Interviewer: What is the target, and what is the site like?

Designer: It is small ribosomal subunit protein bS18, from bacteria of the PVC group. The site runs from an arginine-rich loop through helices and loops that mix charged and hydrophobic residues. All structures and outcomes here are computed, so experiments might disagree.

Interviewer: The target sequence is: MSTKGKSSRGKARRRGLRIAEQLGEIDYRDVELLKKFTTESGKILPQRITGVTAKQQRQIKRAIRRARVMGLLP

The starting binder, a nanobody numbered sequentially rather than by an antibody scheme, is: QVQLVESGGGLVQAGGSLRLSCAASGFIDNSDSMYWYRQAPGKEREWVAAISRTSSYTRYADSVKGRFTISRDNAKNTVYLQMNSLKPEDTAVYYCNVFLTSGRGIIDAYWGQGTQVTVSA

A model of the two together, with the target as the first chain:
């Protein structure tokens, strides 16, 4: 999917907020949220791509690994 | 062009019930977990409930567990919050929320405008 579809010049930049400011507690059972932090092959995305804080990145990694142990993620 | 529109708020006496709705639009594949948050005057926004796409995962804040039920109707792209046994401390603006991945791989949070719930003693 290309990013060129933005016809409104500078207007639609408020559709989403940066996740680091909005992400609450990270629960290993919320698989659909955790999948957003992995590639299609299941590898954990680096912090530079996810856009979260270093603390949040550690919480995400821990939650994903726990979800794998529990059989919720591959 | 993601839009989240909350509705169903109002004034109700303690012990009463309300059902909130959050209609989502502008998203072709509405496969993500969705959340309810609330913000009371003078307090920070707090998480209330979560539901997965298939409703296989639901979770509640301790303060509402047993009283509130989150559900969704994916055919209507709508999430509900059934609030029973309401207390004055449930008074807040209620927001629904979703996290979506942009075409650049960045994860953004989307919020509705909120719906006011006021519970009188």
């Amino acid at each position: 999917m290309s990013t060129k579809g933005k016809s409104s010049r500078g207007k639609a930049r408020r559709r989403g907020l940066r996740i680091a400011e909005q992400l609450g507690e990270i629960d290993y059972r919320d698989v659909e949220l955790l999948k957003k932090f992995t590639t299609e092959s299941g590898k954990i995305l680096p912090q530079r791509i996810t856009g979260v804080t270093a603390k949040q990145q550690r919480q995400i990694k821990r939650a994903i690994r726990r979800a794998r142990v529990m059989g919720l993620l591959p | 062009q993601v839009q989240l529109v909350e509705s169903g708020g109002g004034l109700v006496q303690a012990g009463g019930s309300l059902r909130l709705s959050c209609a989502a639009s502008g998203f072709i594949d509405n496969s993500d977990s969705m959340y309810w948050y609330r913000q009371a005057p003078g307090k920070e926004r707090e998480w209330v409930a979560a539901i997965s796409r298939t409703s296989s995962y639901t979770r509640y804040a301790d303060s509402v567990k047993g009283r509130f039920t989150i559900s969704r109707d994916n055919a209507k792209n709508t999430v509900y919050l059934q609030m029973n046994s309401l207390k004055p401390e449930d008074t807040a603006v209620y927001y629904c929320n979703v996290f979506l991945t942009s075409g650049r791989g960045i994860i953004d949070a989307y919020w509705g405008q909120g719906t006011q719930v006021t519970v009188s003693a």

Each variant is built on and compared with the incumbent, the best design so far. Give a verdict on R59Y, in the binder's CDR2 loop: tighter, looser or the same?

Designer: The starting design has no reliable placement on the target, so R59's contacts are unknown. The prediction is looser. The variant cannot be placed reliably either, leaving no structural explanation.

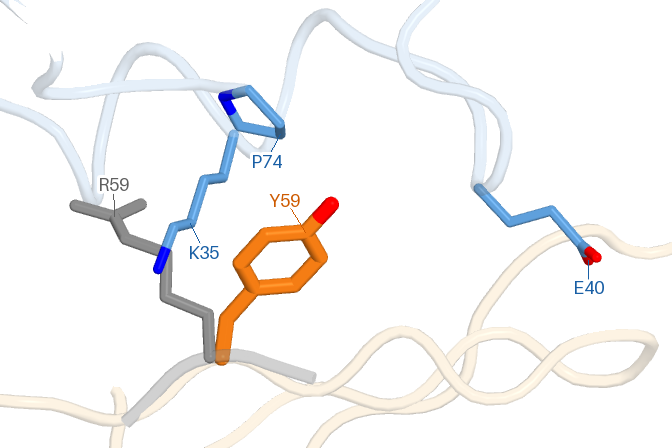
R59Y near target K35, E40 and P74, with the old binder laid onto the new pose, the old side chain gray, the new one orange and target residues blue. In every panel, a dashed line is a polar contact in that particular model; the text follows the consensus of the predictions, so the two can differ.

Interviewer: Is binding better after Y57K, also in CDR2, or not?

Designer: Y57's partners are equally uncertain. Predicted binding is worse. Trading an aromatic ring for a positive charge leaves the pose unresolved, so contacts cannot say why.

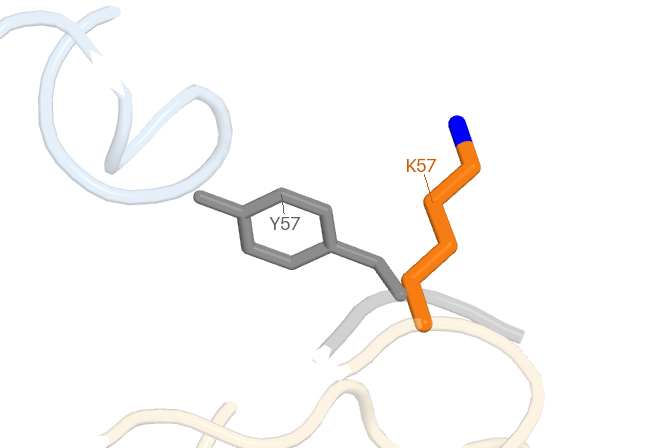
Y57K, with the old binder laid onto the new pose and no target residue close enough to draw.

Interviewer: Does D32N, in CDR1, give the target a stronger partner?

Designer: D32 has no contacts that can be assigned. Yes, a stronger partner is predicted, and it becomes the incumbent. A credible pose appears, with binder N32 hydrogen-bonding to target K36. Asparagine keeps aspartate's shape without its charge, which may ease repulsion from nearby target E32.

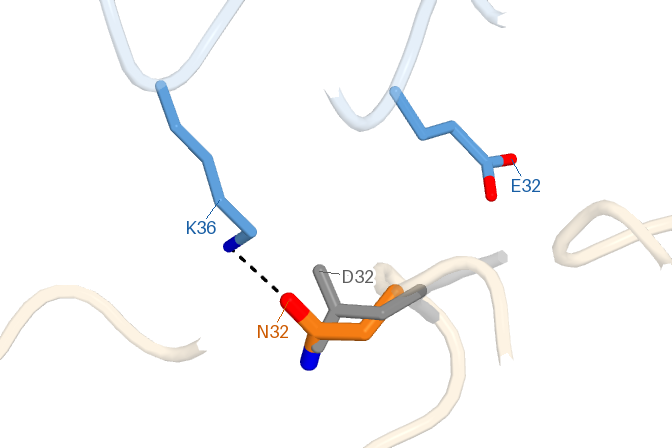
D32N beside target E32 and K36.

Interviewer: Does the variant with S33K in CDR1 and A109F in CDR3 outperform the incumbent?

Designer: Binder S33 hydrogen-bonds to target D30 and E32, while A109 pairs backbone to backbone with target L17 and rests against Q22. No, it is predicted to underperform badly, and the pose becomes uncertain. Either larger side chain could crowd the interface, but their effects cannot be separated.

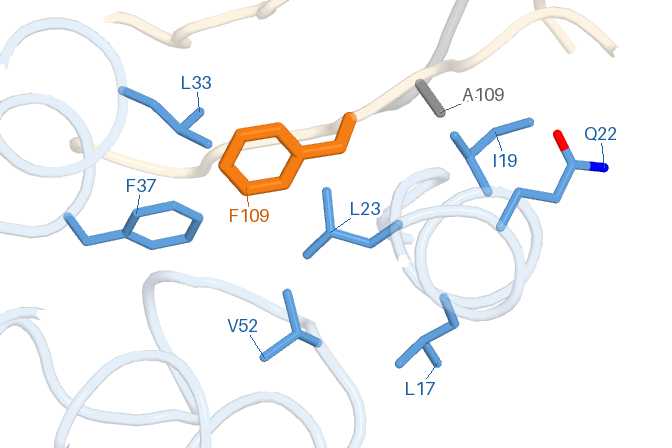
A109F among target L17, I19, Q22, L23, L33 and F37.

Interviewer: And S33N alone: tighter, looser or the same?

Designer: Serine bonds to those two target acids, and its backbone also bonds to target E32. Much looser, by prediction, with no dependable pose. Asparagine is polar too, but probably cannot reproduce the geometry of a short hydroxyl side chain.

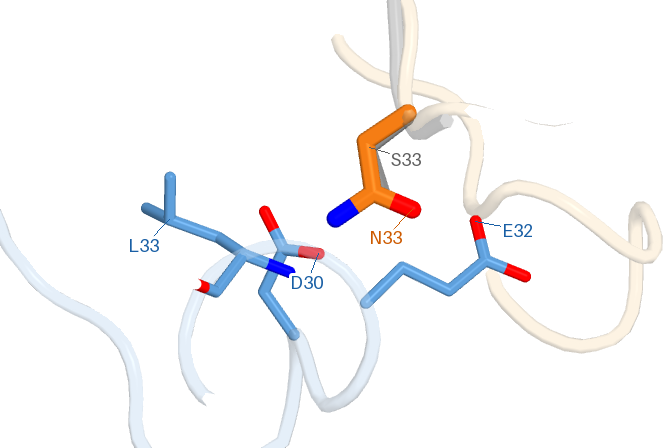
S33N laid onto the earlier design's pose, near target D30, E32 and L33.

Interviewer: Is binding better after T101E with A109V, both in CDR3?

Designer: Binder T101 grazes target K36, and A109 lies against target L17 and Q22. No, predicted binding is far worse, and the binder has no clear placement. Glutamate might seem suited to a neighbouring lysine, but the added charge or valine's branching could disturb the fit. Neither is isolated.

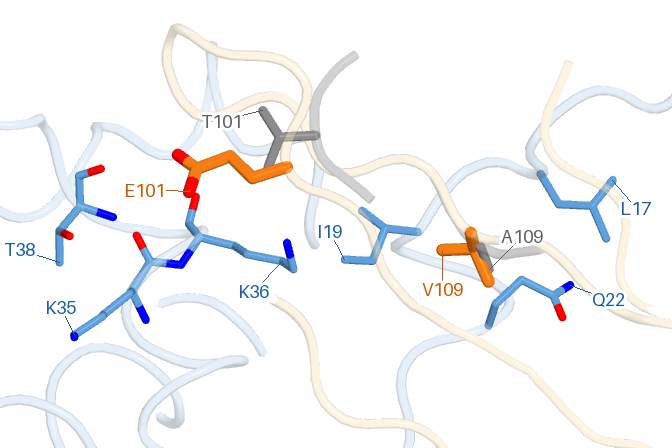
A109V and T101E laid onto the earlier design's pose, near target L17, I19, Q22, K35, K36 and T38.

Interviewer: Does Y35K, in CDR1, make a stronger partner?

Designer: Binder Y35 hydrogen-bonds to target D30. No, a much weaker one is expected, without a trustworthy pose. Lysine could in principle pair with aspartate, but the rigid ring probably fills space and positions its hydroxyl as a flexible chain cannot.

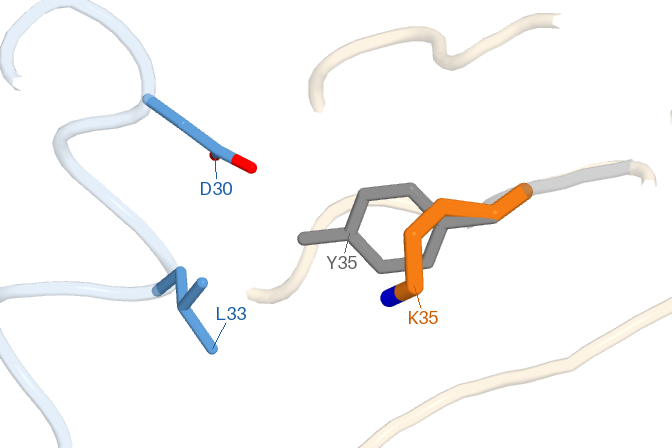
Y35K laid onto the earlier design's pose, near target D30 and L33.

Interviewer: Does the L100Y variant outperform the incumbent?

Designer: L100, in CDR3, only brushes target K36. No, it underperforms in the prediction, and its pose is doubtful. That faint contact does not explain the loss; leucine may help shape the binder's own loop.

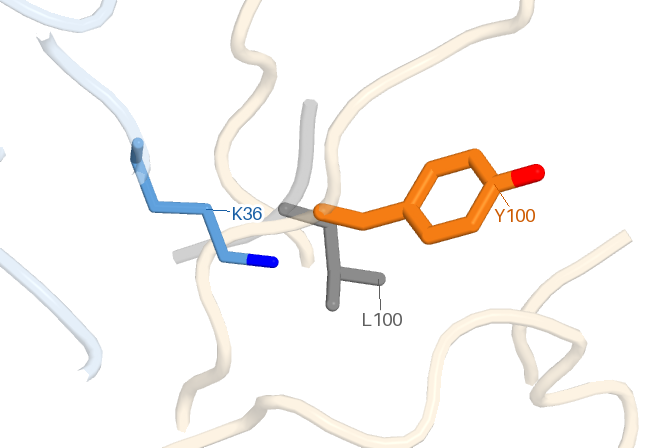
L100Y beside target K36.

Interviewer: What is the verdict on I106A?

Designer: I106, in CDR3, makes glancing contact with target I49. Predicted binding is about the same, so the incumbent stays. Alanine keeps that light touch, and binder R45 gains a hydrogen bond to target Q22. The isoleucine's bulk seems dispensable.

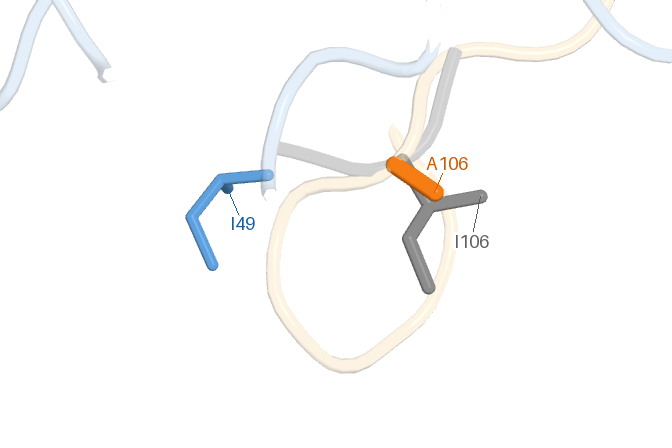
I106A beside target I49.

Interviewer: Is binding better after D108T, or not?

Designer: D108, in CDR3, sits against target G16. Not better; essentially unchanged as modelled, and the substitution is dropped. Threonine meets the same glycine, suggesting that this contact needs no negative charge.

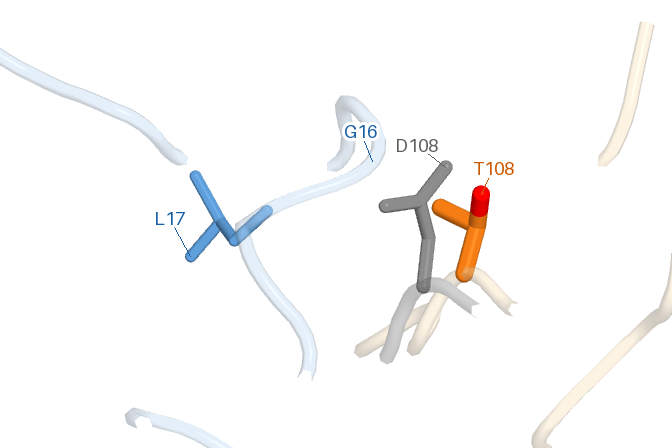
D108T beside target G16 and L17.

Interviewer: Does S33G give the target a stronger partner?

Designer: This removes the binder hydroxyl that engages target D30 and E32. No, a far weaker one is predicted, with no settled pose. Glycine cannot crowd anything, so smallness alone is insufficient. The hydroxyl probably matters, and extra backbone flexibility may also cost something.

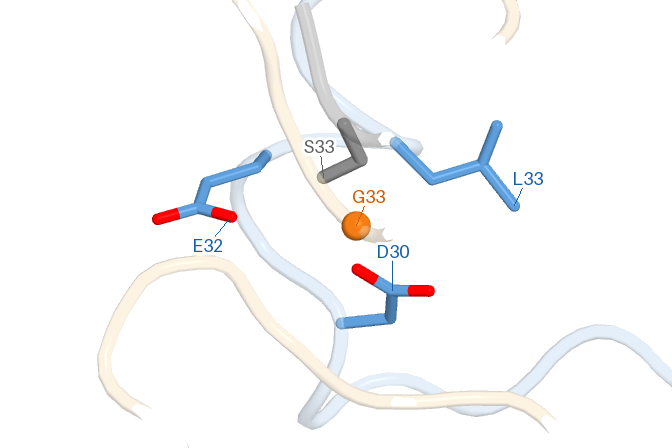
S33G near target D30, E32 and L33.

Interviewer: Does R53Y in CDR2, together with I107Y in CDR3, outperform the incumbent?

Designer: Binder R53 bonds through its backbone to target E32, and I107 nestles against target I19, K36 and F37. No, computed binding falls sharply, and the placement becomes unreliable. Tyrosine may be too large for the isoleucine's niche, though either substitution could be responsible.

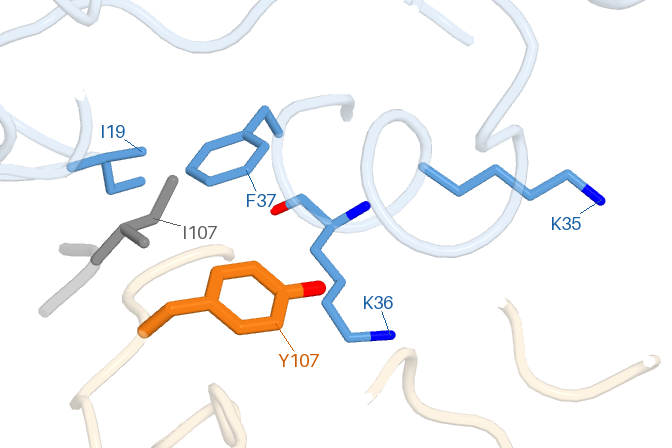
I107Y among target I19, K35, K36 and F37.

Interviewer: Y110F: tighter, looser or the same?

Designer: Y110, in CDR3, leans on target R15 and G16. About the same in the prediction, so tyrosine stays. Phenylalanine holds no persistent target contact, which suggests this packing contributes little.

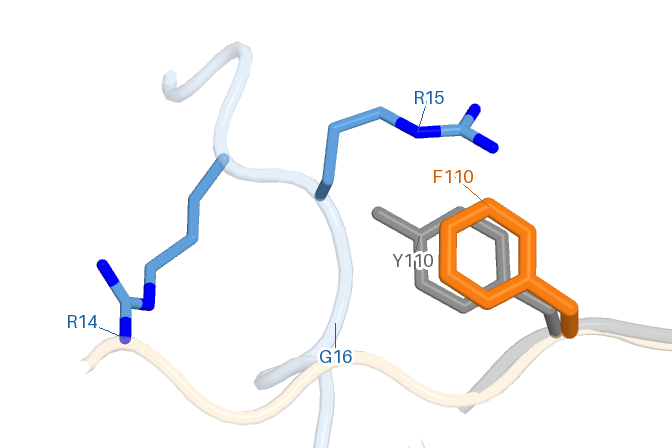
Y110F near target R14, R15 and G16.

Interviewer: Is binding better after R53S?

Designer: Binder R53 bonds to target E32 through its backbone only. Yes, predicted binding is far better, and this variant, carrying D32N too, becomes the incumbent. Serine keeps the backbone bond and adds a side-chain hydrogen bond to the same glutamate. A short hydroxyl apparently suits that distance better than a long arginine, despite the arginine's complementary charge.

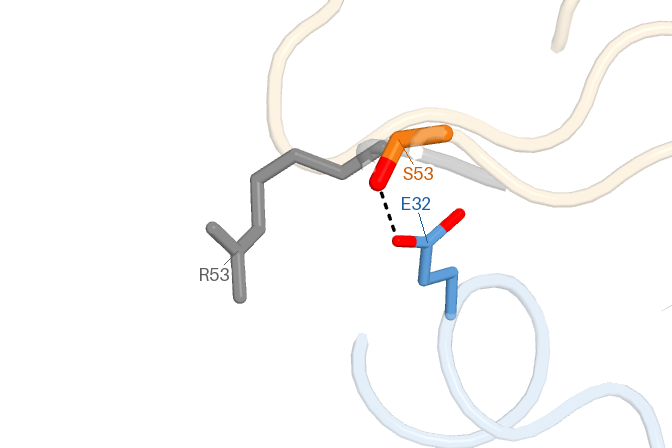
R53S beside target E32.

Interviewer: Do F99Y and D108Y, both in CDR3, make a stronger partner?

Designer: Binder F99 lies against target I19, Q22, L23, L33 and K36, with a backbone bond to that lysine. In this incumbent, D108 only skims target R15, G16 and L17. Yes, a stronger partner is predicted, and both substitutions are carried forward.

Y99 keeps most of the packing and the backbone bond, adding hydrogen bonds to the target backbone at Q22 and G24. Y108 lies along target G16, L17 and R18. In the binder's framework, Y37 gains contact with target G24 and a bond to the backbone of target E25, while W111 stops packing against target Q22. Both the added hydroxyl and the broader loop contact could help, so neither substitution gets sole credit.

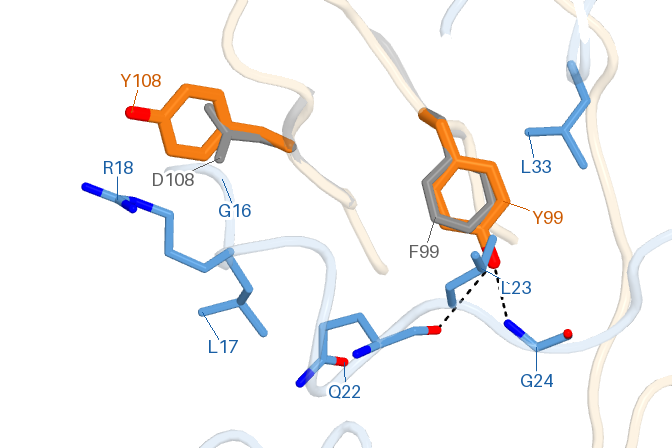
F99Y and D108Y, with the old binder laid onto the new pose, near target G16, L17, R18, Q22, L23, G24 and L33.

Interviewer: Does the N32T variant outperform that incumbent?

Designer: Binder N32 hydrogen-bonds to target K36. No, they are predicted to perform alike, and asparagine stays. Threonine makes the same bond, so either small, neutral, polar residue seems adequate.

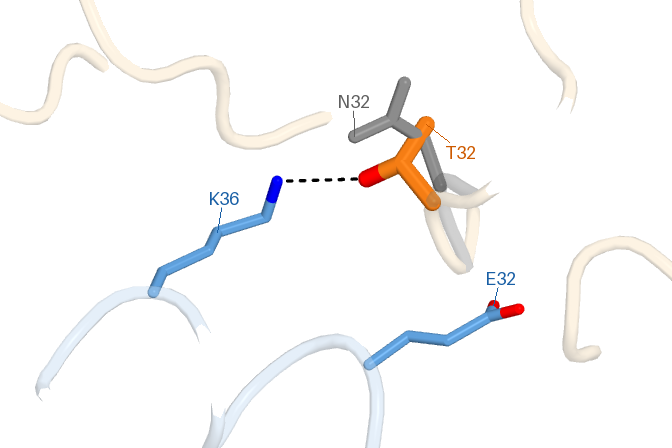
N32T beside target E32 and K36.

Interviewer: Give a verdict on I107V.

Designer: Binder I107 fits against target I19, K36 and F37. Much looser, as computed. Valine retains only the lysine contact, and the pose shifts. Binder Y37 loses target G24 and E25, and Y99 loses target L23, although W111 regains its packing against target Q22. One carbon less seems enough to underfill the hydrophobic patch and unsettle other contacts.

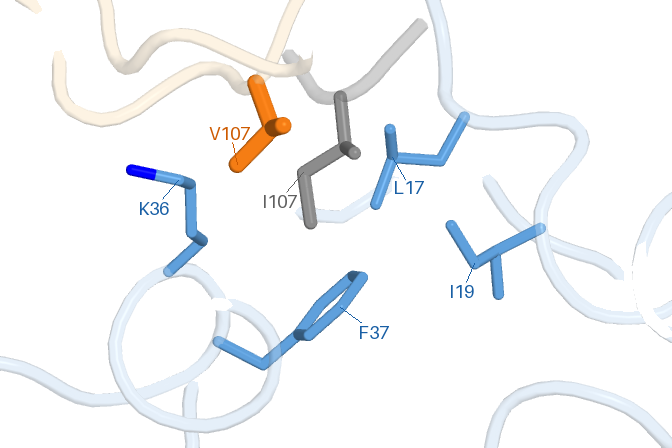
I107V among target L17, I19, K36 and F37.

Interviewer: Is binding better after S33T and I107V together?

Designer: Binder S33 bonds to target D30 and E32, and I107 covers target I19, K36 and F37. No, it is predicted to be worse. T33 preserves serine's bonds and adds packing against target D30, while V107 reaches target K36 and F37 but misses I19. Binder Y37 again loses its contacts, W47 leaves target E25, and W111 settles against target Q22. The loss is milder than with valine alone, so threonine may partly compensate, though it is untested by itself.

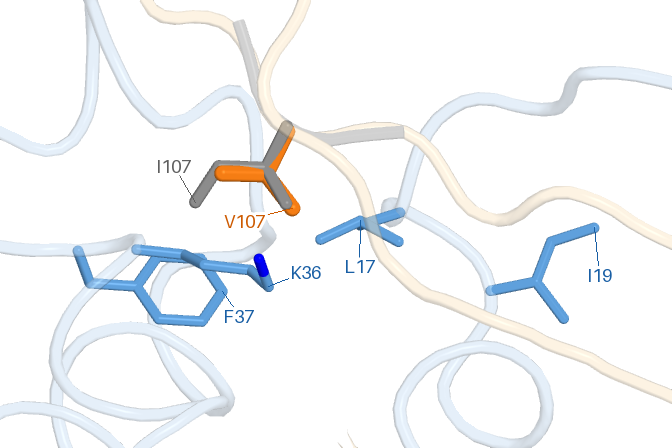
I107V in the double variant, near target L17, I19, K36 and F37.

Interviewer: Does S31T, in CDR1, give the target a stronger partner?

Designer: Binder S31 scarcely reaches target E32. No, an equivalent one is predicted, and the incumbent stays. Threonine's contact is just as faint, as might be expected at an interface edge. Binder Q1 picks up contact with target R14, to no evident benefit.

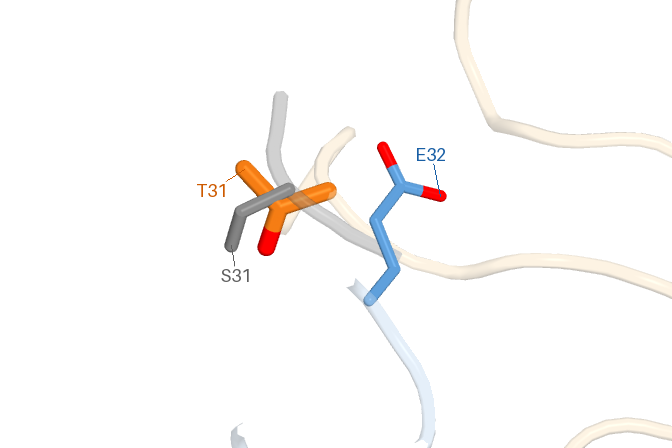
S31T beside target E32.

Interviewer: Which design is best overall?

Designer: The one carrying D32N, R53S, F99Y and D108Y. Its interface is modelled with confidence, and its predicted binding is far better than the starting design's. Its sequence is: QVQLVESGGGLVQAGGSLRLSCAASGFIDNSNSMYWYRQAPGKEREWVAAISSTSSYTRYADSVKGRFTISRDNAKNTVYLQMNSLKPEDTAVYYCNVYLTSGRGIIYAYWGQGTQVTVSA

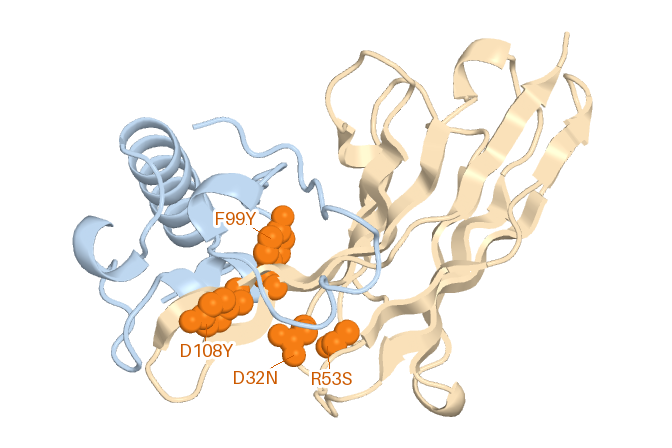
The whole final complex, with the target pale blue, the binder pale orange and side chains that differ from the start as orange spheres.

Interviewer: What does this target want from a binder?

Designer: Around target D30, E32 and K36, the predictions favor neutral hydrogen-bonding residues on the binder: asparagine or threonine at 32, serine at 33 and 53, and tyrosine at 35. They also favor keeping binder Y57, which in the final model bonds to target D27, and binder R59, which forms salt bridges with target E25 and D27.

The hydrophobic surface of target I19, L23, L33 and F37 is best served by isoleucine at binder position 107 and an aromatic ring at 99. Tyrosines at 99 and 108 are favored as a pair. Binder A109, whose backbone pairs with target L17, is probably best left small, though larger residues appear only alongside other substitutions. Positions 31, 106 and 110 tolerate the changes tried.

The predictions argue against shortening binder I107, removing the hydroxyl at 33 or restoring the acid at 32. They also caution against choosing residues by charge alone: beside target acids, tyrosine beats lysine at 35 and serine beats arginine at 53, probably because reach and shape matter more there.